The target is 30S ribosomal protein S9 from the Patescibacteria group.

Target sequence: MLKPKETKNIEPENKSQPAPTYYHAVGRRKEATARVRLYVVPGKSLVLGDKTYTKGQIIVNDRSIETYFPGVVTKVKYLESFRTTNTLERFVTTVVVVGGGLAGQLEAVVHGVARALEQVDREKYRPILKKRGFLTRDPRAKQRRKAGFAGKARKKKQSPKR

Starting minibinder sequence: GSEEEDEEEILEMIEEKMEMFREVFEEYIEENGLSSEYLEEFDEFLEEMREAMEENEGLSEEEKIDMMFKMFEEFVNEVEARERQ

Predicted structure:
Amino acid sequence: MLKPKETKNIEPENKSQPAPTYYHAVGRRKEATARVRLYVVPGKSLVLGDKTYTKGQIIVNDRSIETYFPGVVTKVKYLESFRTTNTLERFVTTVVVVGGGLAGQLEAVVHGVARALEQVDREKYRPILKKRGFLTRDPRAKQRRKAGFAGKARKKKQSPKR
Amino acid sequence: GSEEEDEEEILEMIEEKMEMFREVFEEYIEENGLSSEYLEEFDEFLEEMREAMEENEGLSEEEKIDMMFKMFEEFVNEVEARERQ
């Protein structure tokens, strides 16, 4: 009947709160593993433990994703799956990531988010996410060494067009 | 297949990412109290990115995207470096 940890003083109306619903998946990159949960938020906010969150928040290892993965470029990367599926403001997302370095962890998170979104609506989201390569990371396709320079005056000594 | 449809989808995705880059960069400028002149420089940078995509049509879609992110990172790093000096 009662959960062992239901506190009568902290949550006086707890029996009117249903358990949170979520979609989940695991993302992986090298040694990094990310366990992702996309919580459904029926109202304005969601209570997880003793904290309250709003739609669009992403929490990684109990910290905001902006704190865990700082930087403008990393922000684009971890939001991309949500943007391409038009779900940026739909879920409260939690991630537990372990192993690897920060770069691998970010890739694992991106992979895990994509797989979790697939669970939300496979028919709708899988084609979008698969087309952009978020569901798998094929090392052979990615190992072409188009190392990071713009195409302008590439491979040739840079000469002004003037 | 339908080459025109494939080309249009790739161009649409490139523009979508550029729009996202701009949105995030504008937020970065605002959050850090930086000059709005950087937004003009960013718009010029986006034109350079379009040219790079055209000059590298032999790259796969994923390779183009990886290049776009690297270019964006380099641009942001240059802005950060100027602001620290």

All structures and binding outcomes here are in silico predictions from a model, not measurements.

## Candidate 1: position 20

The starting design is the first template, the design to beat. The swap is M to L at position 20, in helix 1, where methionine rests on target V76, L79 and R83. Introduced into this binder, it is predicted to improve binding, and the candidate becomes the template. In a shifted pose, L20 meets target V76, E80 and R83. Branched leucine probably fits this helical surface more snugly.

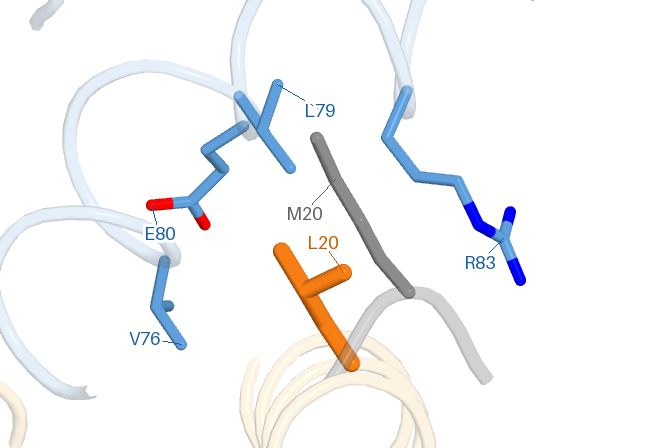
M to L at position 20 with target V76, L79, E80 and R83, with the old side chain gray, the new one orange and target residues blue. Throughout, dashed lines are the polar contacts of just the one model drawn; the text follows the consensus of the predictions, so the two can differ.

## Candidate 2: positions 16 and 71

The swaps are E to S at position 16, which forms a salt bridge with target R132, and M to Y at position 71, in helix 3, which has no stable contact. Following them, the target is expected to be bound about as well as by the template, which stays. S16 hydrogen-bonds to target R132 and Y71 reaches target F149. Losses elsewhere, including binder E27's bridge to target K75, may offset these gains.

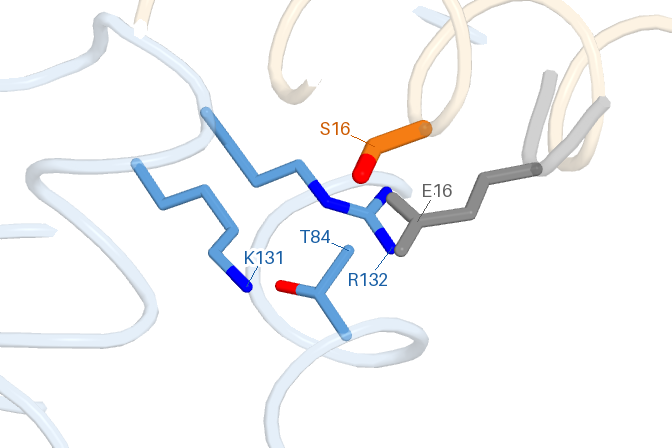
E to S at position 16 with target T84, K131 and R132.

## Candidate 3: positions 23 and 72

The swaps are E to A at position 23, which pairs with target R83, and F to W at position 72, which covers target V72, V73 and V76. With both in place, modelled engagement is worse, and neither is kept. A23 only grazes the arginine, while W72 retains the valines but binder F69 slips off target V73. Lost charge or added bulk could be responsible.

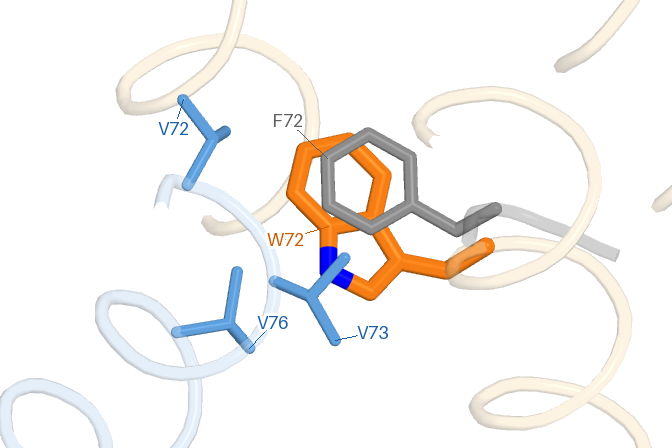
F to W at position 72 with target V72, V73 and V76.

## Candidate 4: positions 20 and 62

The swaps are L to V at position 20, which lies against target V76, E80 and R83, and E to V at position 62, which brushes target P139 and R140. For this pair, the prediction is unfavorable, and the template stands. V62 remains marginal, while V20 retains only target R83. Valine seems too short to span the surface that leucine and methionine cover.

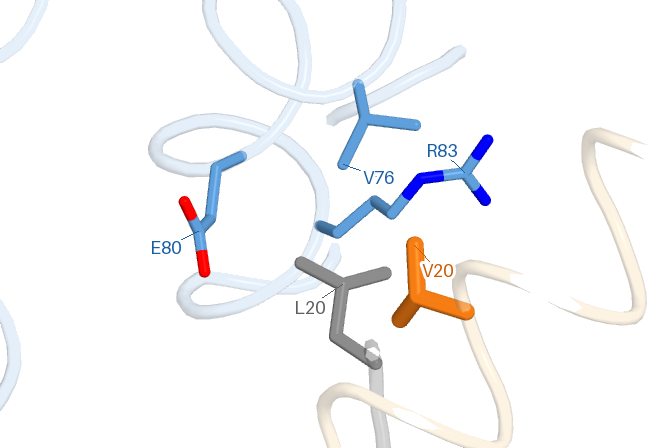
L to V at position 20 with target V76, E80 and R83.

## Candidate 5: positions 13 and 66

The swaps are M to W at position 13, which leans on target R132, and D to W at position 66, which has no stable partner. Taken together, they appear to disfavor predicted binding and are dropped. W13 still meets the arginine and W66 finds no partner, so the contacts do not explain the decline.

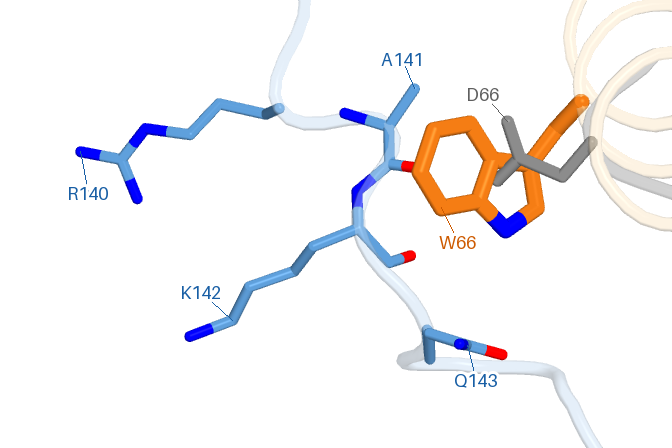
D to W at position 66 with target R140, A141, K142 and Q143.

## Candidate 6: positions 16 and 17

The swaps are E to Y at position 16 and K to Y at position 17, whose original residues form salt bridges with target R132 and E80, respectively. Introduced together, they are predicted to impair binding and are discarded. The model cannot place this binder reliably. Adjacent aromatic rings may be hard to accommodate on this charged surface.

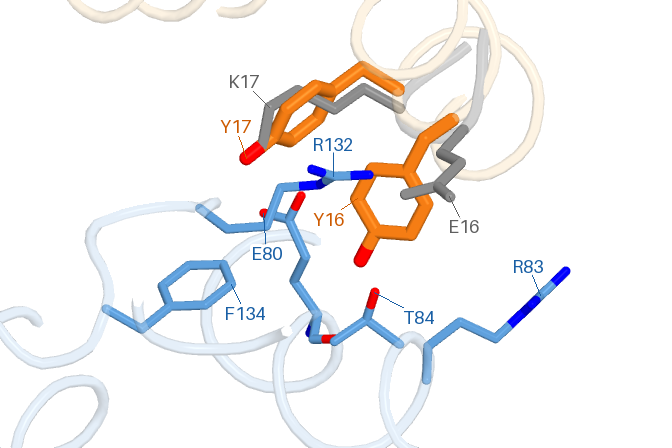
Tyrosines at positions 16 and 17, laid onto the earlier pose, with target E80, R83, T84, R132 and F134.

## Candidate 7: positions 28 and 72

The swaps are Y to W at position 28, which touches target V72, and F to L at position 72, which spans target V72, V73 and V76. Following them, the target is predicted to be bound better, giving a new template. W28 keeps its valine, L72 touches only target V73, and binder E9 gains a bridge to target K131. A larger ring and a smaller neighbor may share the valine patch better, though their effects cannot be separated.

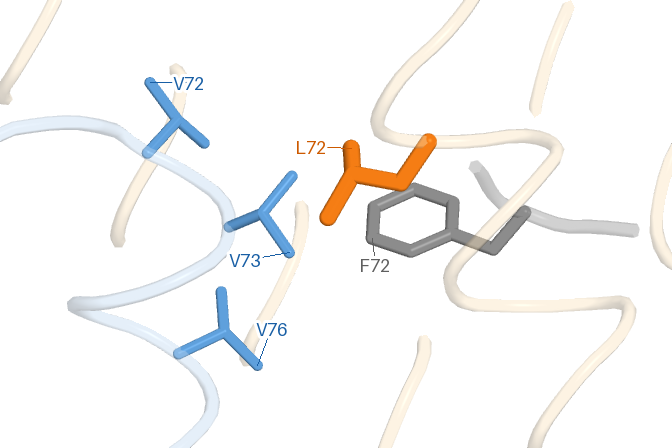
F to L at position 72 with target V72, V73 and V76.

## Candidate 8: positions 23 and 72

The swaps are E to D at position 23, bridged to target R83, and L to F at position 72, resting on target V73. With these in place, computed engagement is far worse, and the template is retained. D23 hardly reaches the arginine, while F72 regains the broader valine contact. Like candidate 3, this suggests that glutamate's reach matters, but both candidates also carry an aromatic residue at 72.

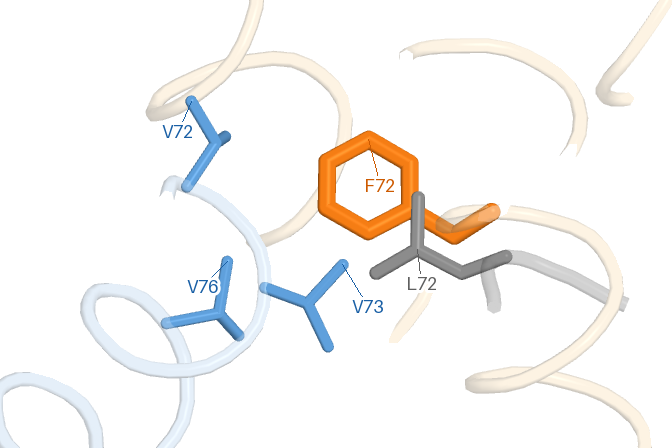
L to F at position 72 with target V72, V73 and V76.

## Candidate 9: positions 17 and 61

The swaps are K to L at position 17, paired with target E80, and E to R at position 61, which skims target K131. Here the prediction is favorable, and both enter the template. L17 lies against target E80 without a salt bridge, and R61 hydrogen-bonds to the backbone of target K131. That bond may help anchor helix 3, or leucine may simply fit better.

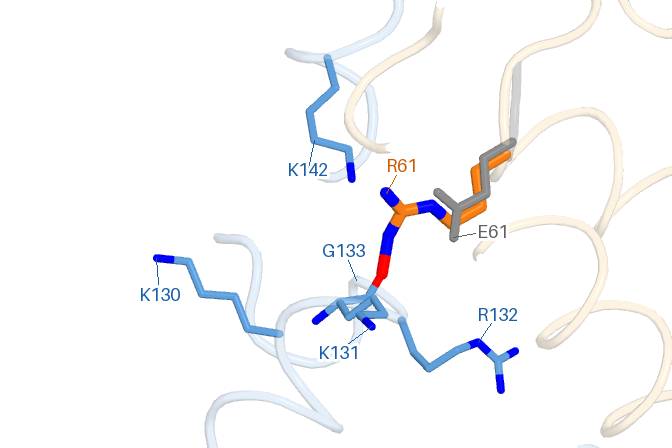
E to R at position 61, the old binder laid onto the new pose, with target K130, K131, R132, G133 and K142.

## Candidate 10: positions 5 and 31

The swaps are E to M at position 5, in the N-terminal loop without a stable contact, and E to L at position 31, which grazes target K75. Jointly, they appear to favor modelled binding and are carried forward. L31 has no lasting partner, but M5 settles against target K131, plausibly using the lysine's hydrocarbon stem as a nonpolar surface.

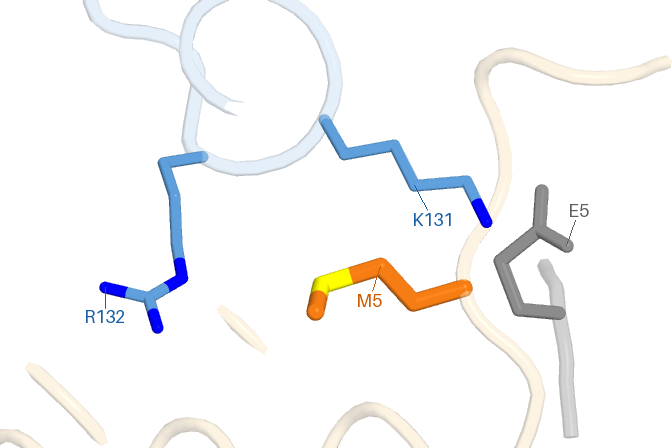
E to M at position 5, the old binder laid onto the new pose, with target K131 and R132.

## Candidate 11: positions 66 and 69

The swaps are D to T at position 66, now bridged to target R140, and F to I at position 69, which covers target V76 and K77. In this binder, they are predicted to impair binding severely and are rejected. T66 loses the bridge, and I69 only skims target V73, V76 and K77. Either the missing charge or the missing ring could explain the drop.

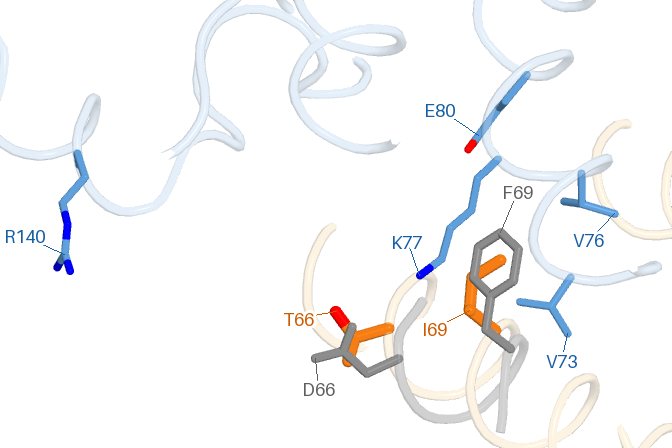
F to I at position 69 and D to T at position 66 with target V73, V76, K77, E80 and R140.

## Candidate 12: positions 59 and 69

The swaps are L to K at position 59, a loop site now without stable contact, and F to Y at position 69, against target V76 and K77. Following them, expected binding roughly matches that of the template, which stays. K59 finds no partner, while Y69 preserves the packing and hydrogen-bonds to target E80. That bond may merely repay the cost of taking both groups out of water.

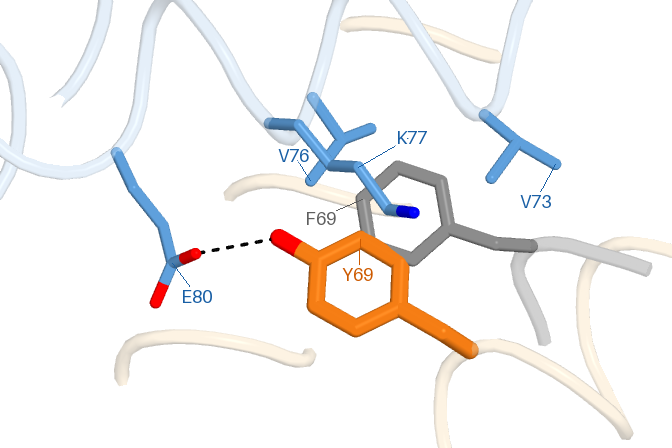
F to Y at position 69 with target V73, V76, K77 and E80.

## Candidate 13: positions 2 and 21

The swaps are S to E at position 2, which has no stable contact, and F to M at position 21, which touches target V76. With both in place, the target is engaged better in the model, and the template is updated. E2 remains unpartnered, M21 keeps the valine, and binder R61 now rests on target R132. Flexible methionine may allow this resettling, although the added charge could also help.

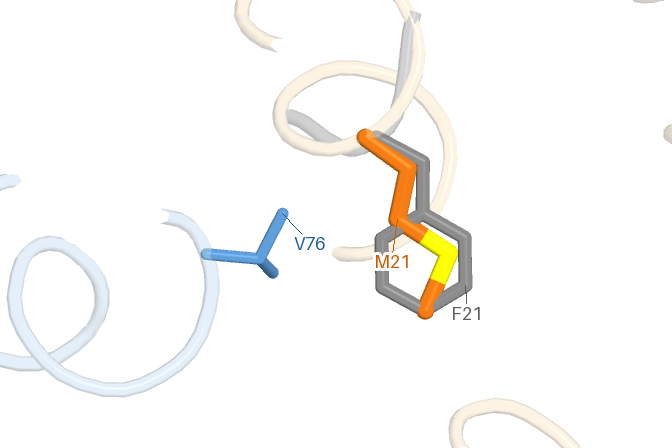
F to M at position 21, the old binder laid onto the new pose, with target V76.

## Candidate 14: positions 26 and 69

The swaps are E to V at position 26, without a target partner, and F to Y at position 69, on target V76 and K77. The prediction is essentially no effect, and neither is adopted. V26 makes no stable contact, and Y69 again bonds to target E80 without evident benefit.

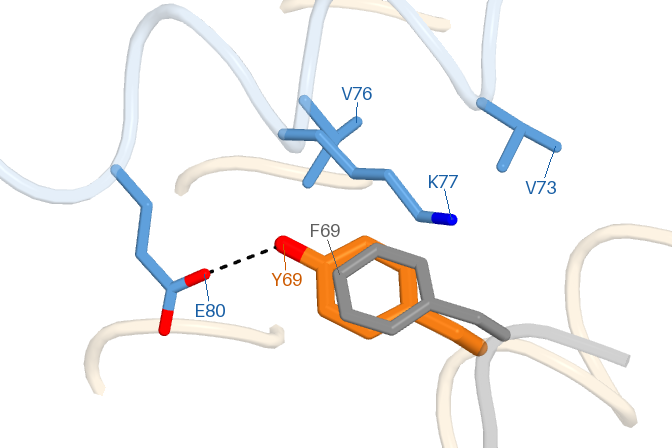
F to Y at position 69 with target V73, V76, K77 and E80.

## Candidate 15: positions 69 and 73

The swaps are F to Y at position 69, on target V76 and K77, and E to Q at position 73, on target V73. Together they appear binding-neutral in the model, leaving the template unchanged. Y69 bonds to target E80, while binder R61 leaves target R132. Q73 keeps its valine, suggesting that this contact needs no charge.

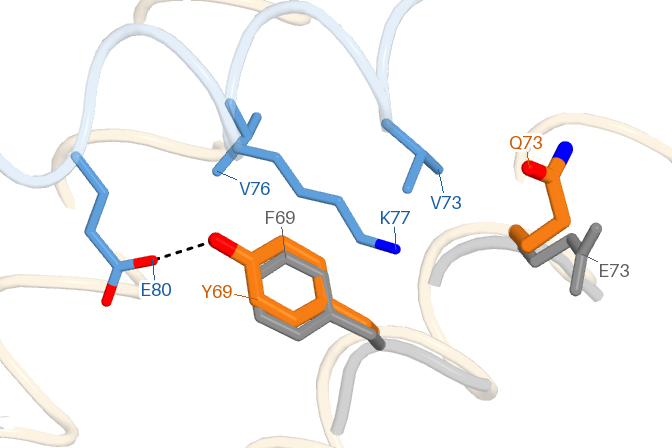
F to Y at position 69 and E to Q at position 73 with target V73, V76, K77 and E80.

## Candidate 16: positions 1 and 69

The swaps are G to S at position 1, which lacks a stable contact, and F to Y at position 69, on target V76 and K77. Once introduced, they have little predicted effect on binding and are not kept. S1 stays unpartnered and Y69 bonds to target E80. Binder E16 and D66 also gain links to target T84 and R140, so extra polar contacts alone seem insufficient.

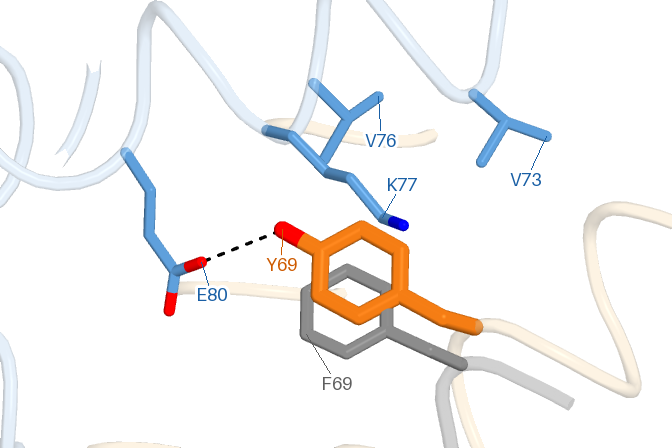
F to Y at position 69 with target V73, V76, K77 and E80.

## What the target wants

The best design is candidate 13, which has a confidently modelled interface and is predicted to bind far better than the start.

Final sequence: GEEEMDEEEILEMIEELMELMREVFEEWIELNGLSSEYLEEFDEFLEEMREAMEENEGLSREEKIDMMFKMLEEFVNEVEARERQ

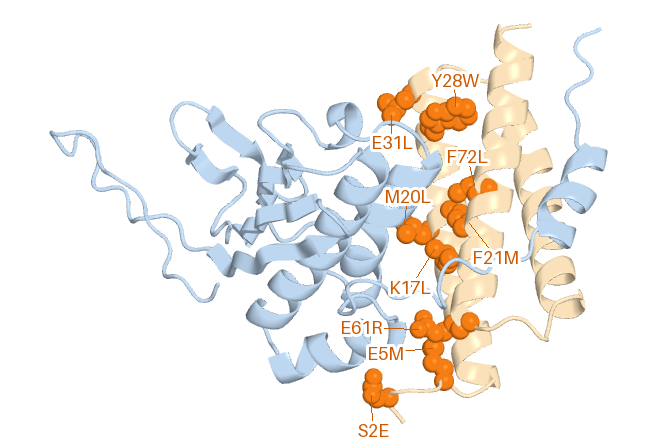
The final complex, with the target pale blue, the binder pale orange and side chains that differ from the start as orange spheres.

The predictions favor a nonpolar core over target V72, V73 and V76, supplied by binder L20, M21, V24, W28, F69, L72 and V76. Position 20 does best with leucine, and position 69 appears to need an aromatic ring, either phenylalanine or tyrosine. Around this core, binder E9, E16, E19 with E23, and E27 pair with target K131, R132, R83 and K75, respectively. Binder M5, M13 and R61 lie along target K131 and R132, while binder L17 covers target E80 and binder M67 meets target F149.

The predictions argue against shorter side chains at binder positions 20, 23 and 69, aromatic bulk at 72, tyrosines at both 16 and 17, and replacing D66. Each of these cautions rests on paired swaps, so the responsible residue remains an inference.